# A nanobody at the strand edge of an SH3b domain-containing protein

The target was an SH3b domain-containing protein from Pseudomonadota, possibly one domain of a larger protein. Its site consisted of an exposed strand edge with neighbouring strands and loops.

Target sequence: MKHGFLRLILACSAASASFAAPALEYKSLADNAILYDAGSTKAQPQFILLKGTPVEVIVTVDKWLKVREQGGGMGWVERGSISDSQQVIVSAATADVRQRAEESAPLVFQGSKGLLLEVLEKPVGAWLKVRHRDGQSGYVSLKSVWGI

Starting nanobody sequence: EVQLVESGGGLVQPGGSLRLSCAASGFTFSSSSMSWVRQAPGKGLEWIGRIKPGGSTDYNPSLKSLVTISRDNSKNTLYLQMNSLRAEDTATYYCARIIDPNSDSENPIRYKIDYWGQGTTVTVSS

Predicted complex (target, then binder):
Amino acid sequence: MKHGFLRLILACSAASASFAAPALEYKSLADNAILYDAGSTKAQPQFILLKGTPVEVIVTVDKWLKVREQGGGMGWVERGSISDSQQVIVSAATADVRQRAEESAPLVFQGSKGLLLEVLEKPVGAWLKVRHRDGQSGYVSLKSVWGI
Amino acid sequence: EVQLVESGGGLVQPGGSLRLSCAASGFTFSSSSMSWVRQAPGKGLEWIGRIKPGGSTDYNPSLKSLVTISRDNSKNTLYLQMNSLRAEDTATYYCARIIDPNSDSENPIRYKIDYWGQGTTVTVSS
Repeated sequence: MKHGFLRLILACSAASASFAAPALEYKSLADNAILYDAGSTKAQPQFILLKGTPVEVIVTVDKWLKVREQGGGMGWVERGSISDSQQVIVSAATADVRQRAEESAPLVFQGSKGLLLEVLEKPVGAWLKVRHRDGQSGYVSLKSVWGI
Repeated sequence: EVQLVESGGGLVQPGGSLRLSCAASGFTFSSSSMSWVRQAPGKGLEWIGRIKPGGSTDYNPSLKSLVTISRDNSKNTLYLQMNSLRAEDTATYYCARIIDPNSDSENPIRYKIDYWGQGTTVTVSS
């Protein structure tokens, strides 16, 4: 068997693993933004999404992003609606934000469902360092939030 | 039938001020949340702000220093006061009725837009 054929098979296996990441890109809104039913300024506006709301970017077409909200609903926002600052939304009924990245750490505050929290660092294990808009910061379990 | 009729648009010089009105009918205005949005020529819609039945307001941060939303429930009228107008404020301005599907929630996620007016055009030019 030719030497190059075997290397191509191994490269194809490695390449398939690299396609998983682009479909799960989360972004947050820079300001309150309009969610449309299609990617056009002539489309029907359906919702005003609040500043900081995380969305999953599914498709980019010109100046439009097709996005998925928490809960799976889809729509379109303008590309300029997206911030470089990343936020997450509390998806559990209550999220405990703790002084350290462990279950036994003292509580700093609790967030109710829908609360936006600024992401301060990349996740470490099952924990995410976040900051509340009032300035308090701490660690929240990744299972309690959506948008990262 | 729900009607929202905007008025007060026109030509204004840079640095000028303008007050837009929105006459509402066909629903209980005093218990509805209302919003202003605008659309510059060739652009998408930009949210300006909203006002709750009780009068509390929330604004687009980039416009907050330029605009004031108020309401007169006895006249079923929504207002947008705009100051220090710039050429980039040239747009058609719409009032909208909105529904907060999580109005009892501490952390509302989004507002549904259920009705729009026809718009009034503001041109800011020297």

All structures and binding effects described here were computed, and none was measured. Numbering runs sequentially along each chain and follows no antibody scheme.

In the starting model, the binder's third complementarity-determining region (CDR3) lay along the strand edge, its I109, Y111 and I113 forming backbone hydrogen bonds with target L50, I48 and Q46, respectively. Each variant was built on and compared with the working design, the best so far. Residues below are the binder's unless marked as the target's.

## The strand pairing and its surroundings

I113M replaced an isoleucine that rested against target F47 and I48. The resulting binder was predicted to be looser than the starting design. Methionine kept the backbone bond and the contact with target I48 but lost target F47, suggesting that branched isoleucine fitted better.

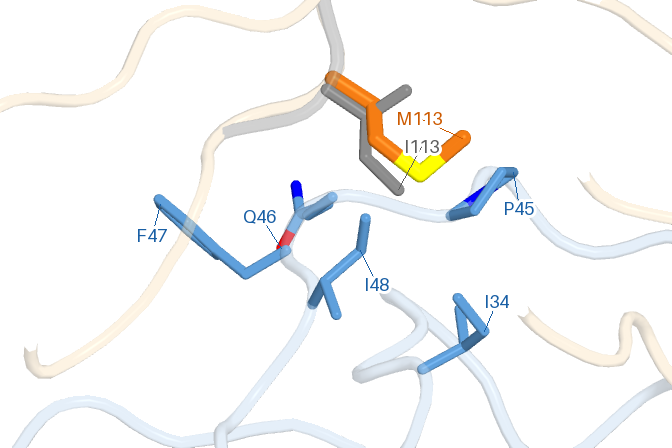
I113M beside target Q46, F47 and I48, with the old side chain gray, the new one orange and target residues blue. The close-ups each come from a single predicted structure, whose polar contacts are dashed; the discussion ignores those that don't recur across predictions.

S35R changed a CDR1 serine that only grazed target I48. With this mutation, predicted engagement was impaired. Arginine found no stable target contact, so it probably added bulk and charge without any return.

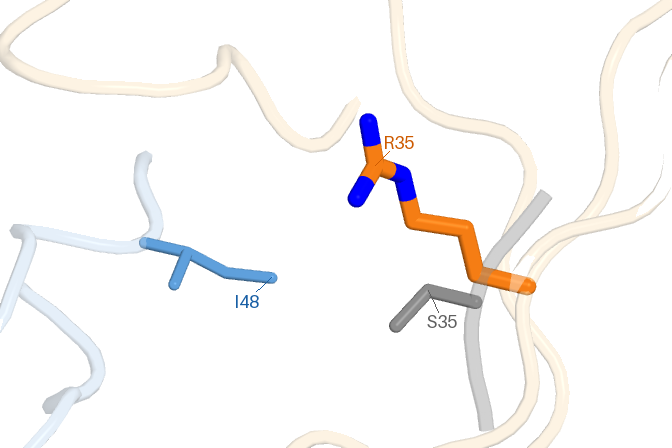
S35R near target I48.

R110K+I113M combined the earlier methionine mutation with a change to R110, which lay against target F47 and L49 and formed a salt bridge with target E69. Modelled binding was preserved, and the working design stayed unchanged. Lysine retained those contacts, and W47 gained one with target L50. R110K may have offset the cost of methionine, although it was never tried alone.

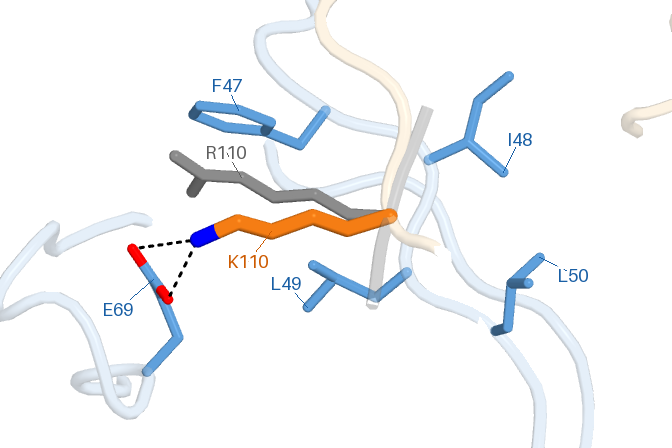
R110K with target F47, L49 and E69.

Y111V shortened a residue that leaned on target I48 and L50. The computed verdict was much worse binding. The nanobody could no longer be placed reliably, leaving no contacts to interpret. Valine suits strands, so the likelier problem was losing tyrosine's broad packing surface.

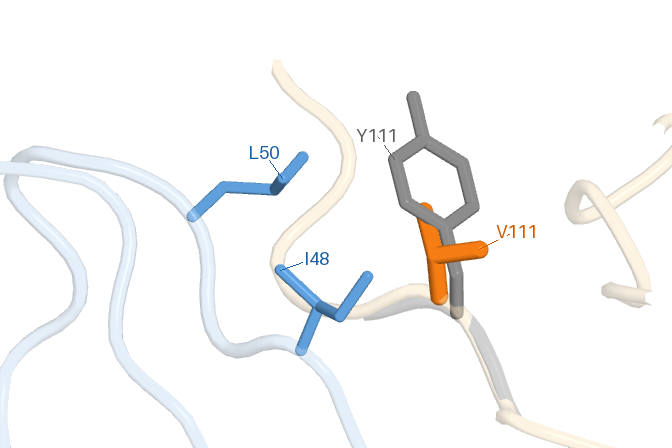
Y111V beside target I48 and L50.

## The middle of CDR3 and its neighbours

E106R+K112N altered a glutamate hydrogen-bonded to target S112 and a lysine lying against target F47. The pair gave a far looser predicted binder, with no dependable docking position. The charge reversal, the loss of lysine's long hydrocarbon stem, or both could have been responsible.

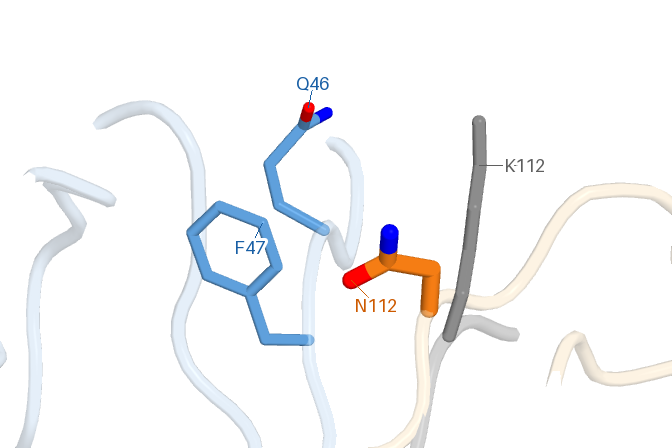
K112N near target Q46 and F47.

I109G removed a side chain that contacted target I89 and G114. Once the binder took on glycine, its modelled engagement weakened. The backbone bond to target L50 survived and another formed to target T53, but N107 lost its packing against target G114 and L115. Glycine probably left a hydrophobic gap and made the loop more flexible.

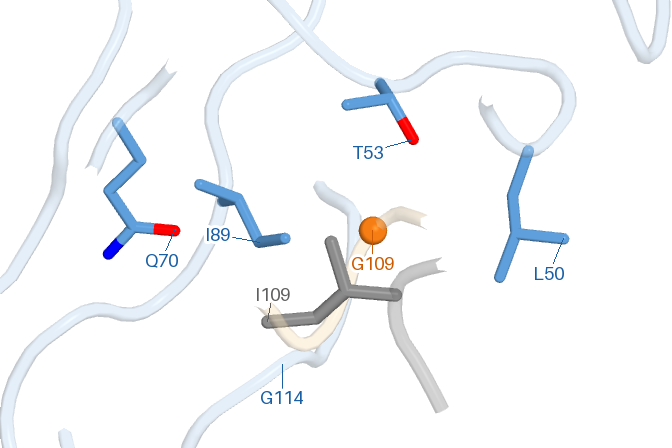
I109G among target L50, T53, I89 and G114.

E106H+Y111L changed the hydrogen-bond partner of target S112 and the ring covering target I48 and L50. Predicted binding was diminished. Histidine lost the bond and merely brushed target R133, N107 lost a bond to target S112, and leucine kept tyrosine's contacts. Lost hydrogen bonds or leucine's smaller surface could explain the decline.

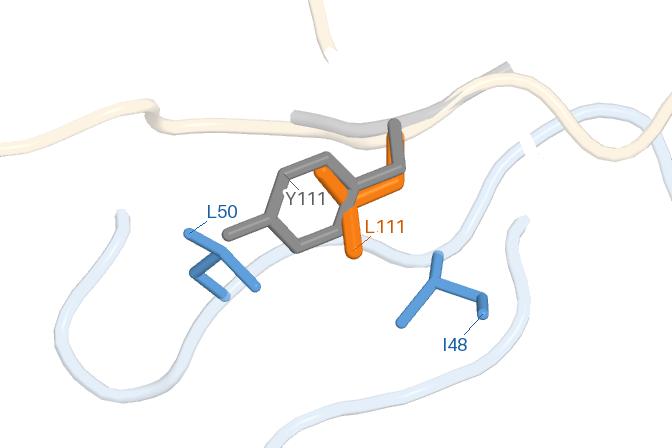
Y111L against target I48 and L50.

N107Y replaced an asparagine that hydrogen-bonded to target S112 and K113 and touched target G114 and L115. The verdict was improved predicted binding, and this became the working design. Tyrosine kept the packing but gave up the hydrogen bonds. Meanwhile, S105 bonded to the backbone of target K113, the I109 backbone bonded to target T53, and W47 reached target L50. The benefit may have come from this wider settling of the interface.

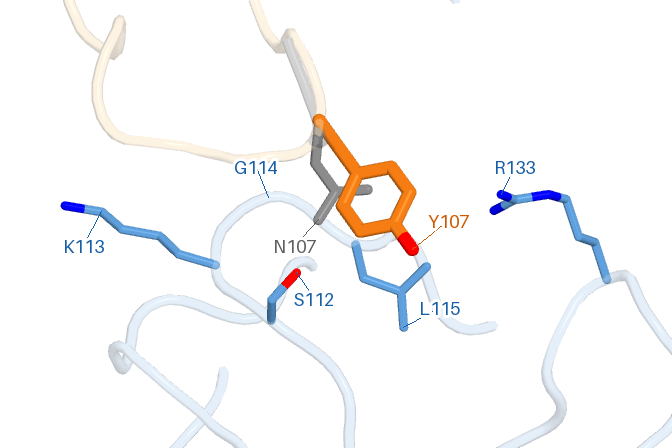
N107Y with target S112, K113, G114 and L115.

S33W+P108N changed a CDR1 serine with no lasting target contact and a proline resting on target L50. The resulting binder was predicted to be tighter, and both mutations were carried forward. Tryptophan made no stable contact, and asparagine only skimmed target L50. Elsewhere, I109 gained packing against target L50 and L116 and Q39 bonded to the backbone of target T41, while some other contacts disappeared. The effect seemed indirect and could not be assigned to either mutation.

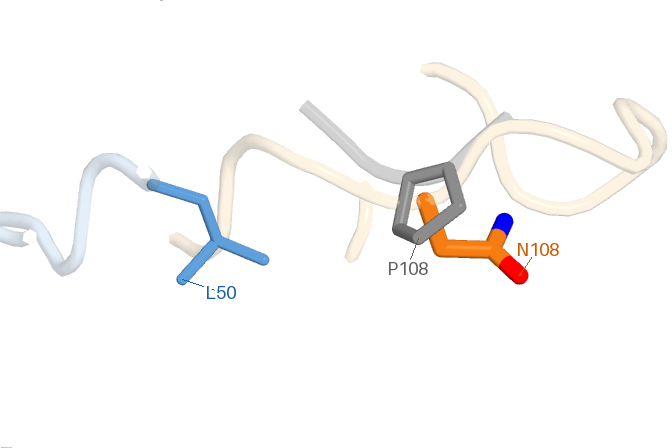
P108N beside target L50.

## Around target F47 and G114

Y111I+K112Y replaced the tyrosine on target I48 and L50 and the lysine on target F47. With both mutations, expected engagement was severely impaired. No credible bound arrangement emerged. This echoed Y111V, which also put a beta-branched residue at that position, though K112Y may have contributed.

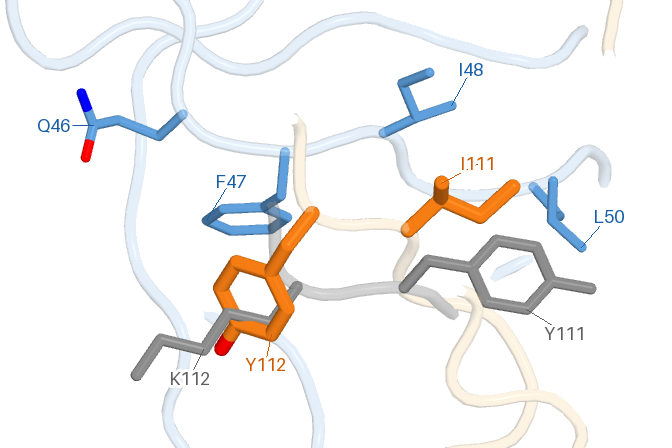
Y111I+K112Y with target Q46, F47, I48 and L50.

P101L changed a CDR3 proline that had no persistent target contact. Computed binding was enhanced, and the mutation joined the working design. Leucine settled against target F47, plausibly giving that aromatic ring a useful hydrophobic partner. The gain came even though I109, Y111 and I113 lost contact with target I89, L50 and F47, respectively.

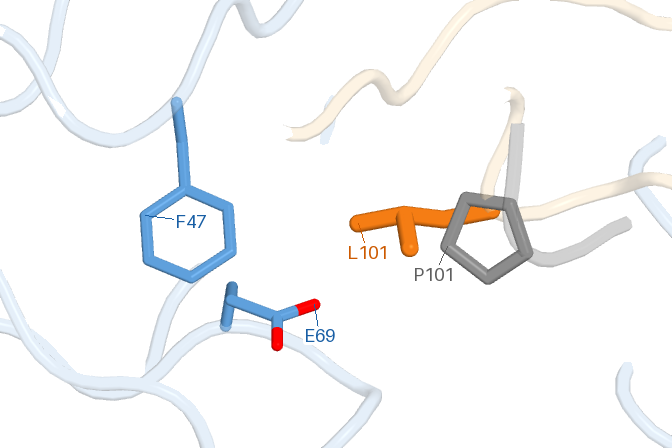
P101L near target F47 and E69.

Y107N restored asparagine where tyrosine lay against target G114 and L115. Predicted binding held steady, and the working design kept tyrosine. Asparagine retained the packing and recovered its hydrogen bonds to target S112 and K113. Tyrosine's earlier advantage therefore appeared to depend on the surrounding sequence, which had since changed.

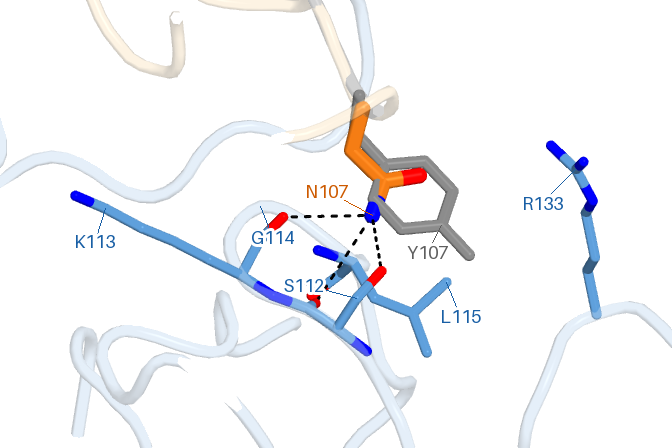
Y107N with target S112, K113, G114 and L115.

## The CDR3 strand and the periphery

Y111R+I113N replaced the tyrosine on target I48 and the isoleucine that now contacted target P45, Q46 and I48. This variant was modelled as a far looser binder, and its position on the target was uncertain. Charged and polar side chains probably suited this hydrophobic surface poorly, though their effects were not separated.

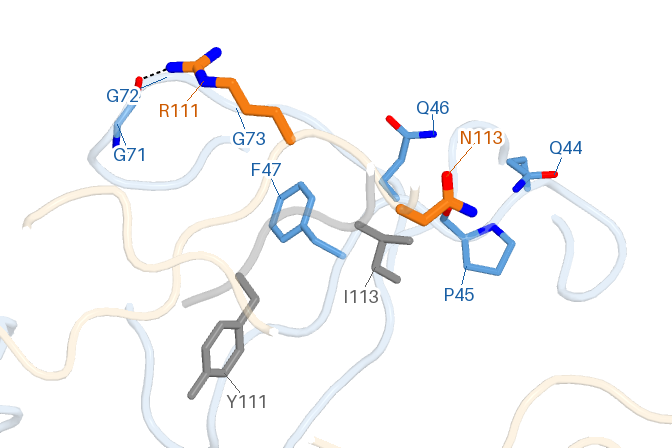
Y111R+I113N near target Q44, P45, Q46 and F47.

R110Y removed an arginine that formed a salt bridge with target E69, hydrogen-bonded to target Q70 and lay against target L49 and T53. With tyrosine there, predicted engagement fell sharply. The ring contacted target L49, T53 and I89, but offered target E69 only a neutral hydrogen bond. Framework contacts with target T41 and Y36 also vanished. Together with the tolerance of lysine in R110K+I113M, this suggested that positive charge mattered here.

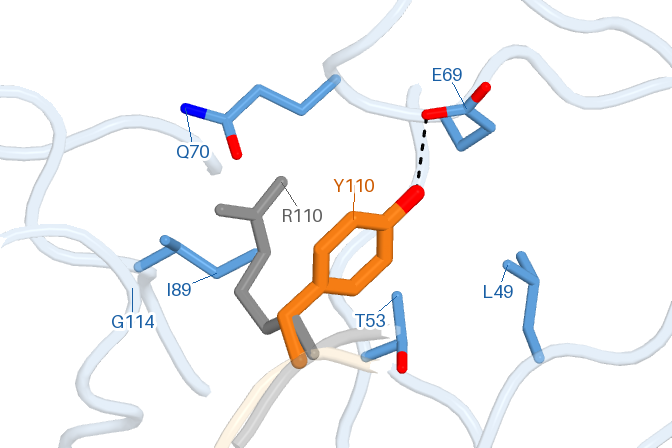
R110Y among target L49, T53, E69 and Q70, with the old binder overlaid on the new pose.

K52S shortened a CDR2 lysine that made no consistent contact with the target. Modelled binding was essentially preserved, and the mutation was not retained. Serine made no stable contact either, as expected of a position outside the interface.

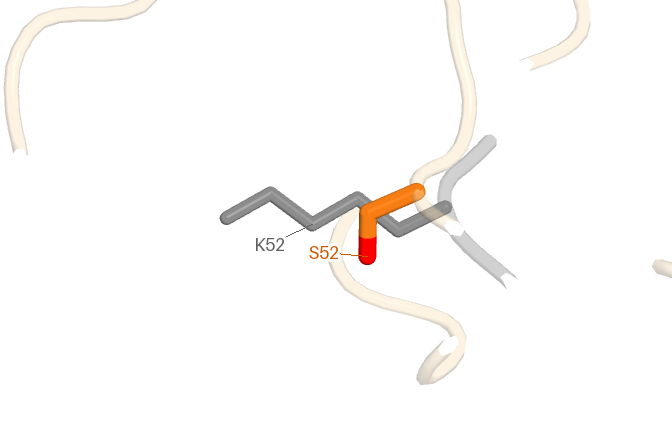
K52S, with no target residue close enough to draw.

L101H+Y111L changed the leucine on target F47 and the tyrosine on target I48. The computed verdict was greatly worsened binding. Histidine lost hold of target F47, and the framework contacts with target T41 and Y36 disappeared, while L111 kept its backbone bond and packing with target I48. Poorer hydrophobic coverage was a plausible cause, but neither mutation was tried alone.

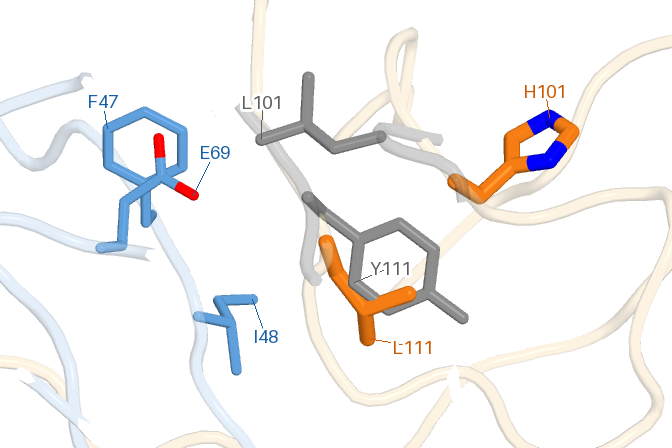
L101H+Y111L with target F47, I48 and E69.

## The whole interface

The best design carried S33W+P101L+N107Y+P108N. It was predicted to bind far better than the starting nanobody, and its interface was modelled with confidence.

Final sequence: EVQLVESGGGLVQPGGSLRLSCAASGFTFSSSWMSWVRQAPGKGLEWIGRIKPGGSTDYNPSLKSLVTISRDNSKNTLYLQMNSLRAEDTATYYCARIIDLNSDSEYNIRYKIDYWGQGTTVTVSS

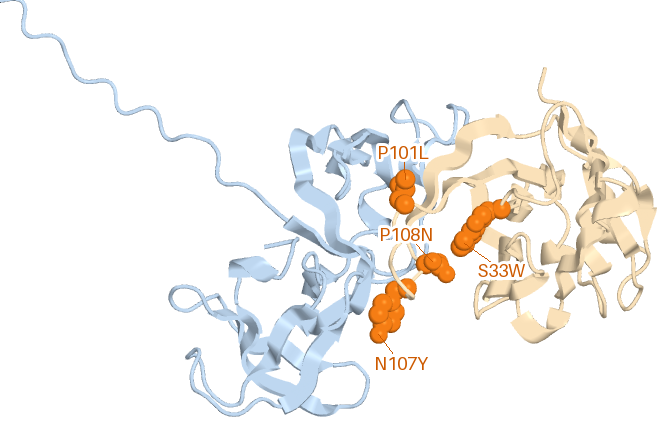
The final complex, with the target pale blue, the binder pale orange and side chains that differ from the start as orange spheres.

The predictions favored a CDR3 paired backbone to backbone with target Q46, I48 and L50, carrying substantial hydrophobic side chains: isoleucine at 109, tyrosine at 111 and isoleucine at 113. They also favored a positive residue at 110 facing target E69, and leucine at 101 against target F47. Position 107 accepted tyrosine or asparagine in the final background, while W33 and N108 were supported only as a pair. Framework Q39, L45, W47 and W116 completed the interface but were never varied.

The changes to avoid, by these predictions, were glycine at 109, a neutral ring at 110, arginine at 35 and valine at 111. Every other replacement of Y111, and each replacement of K112, also fared worse, but always alongside another mutation, so keeping both residues was the cautious reading.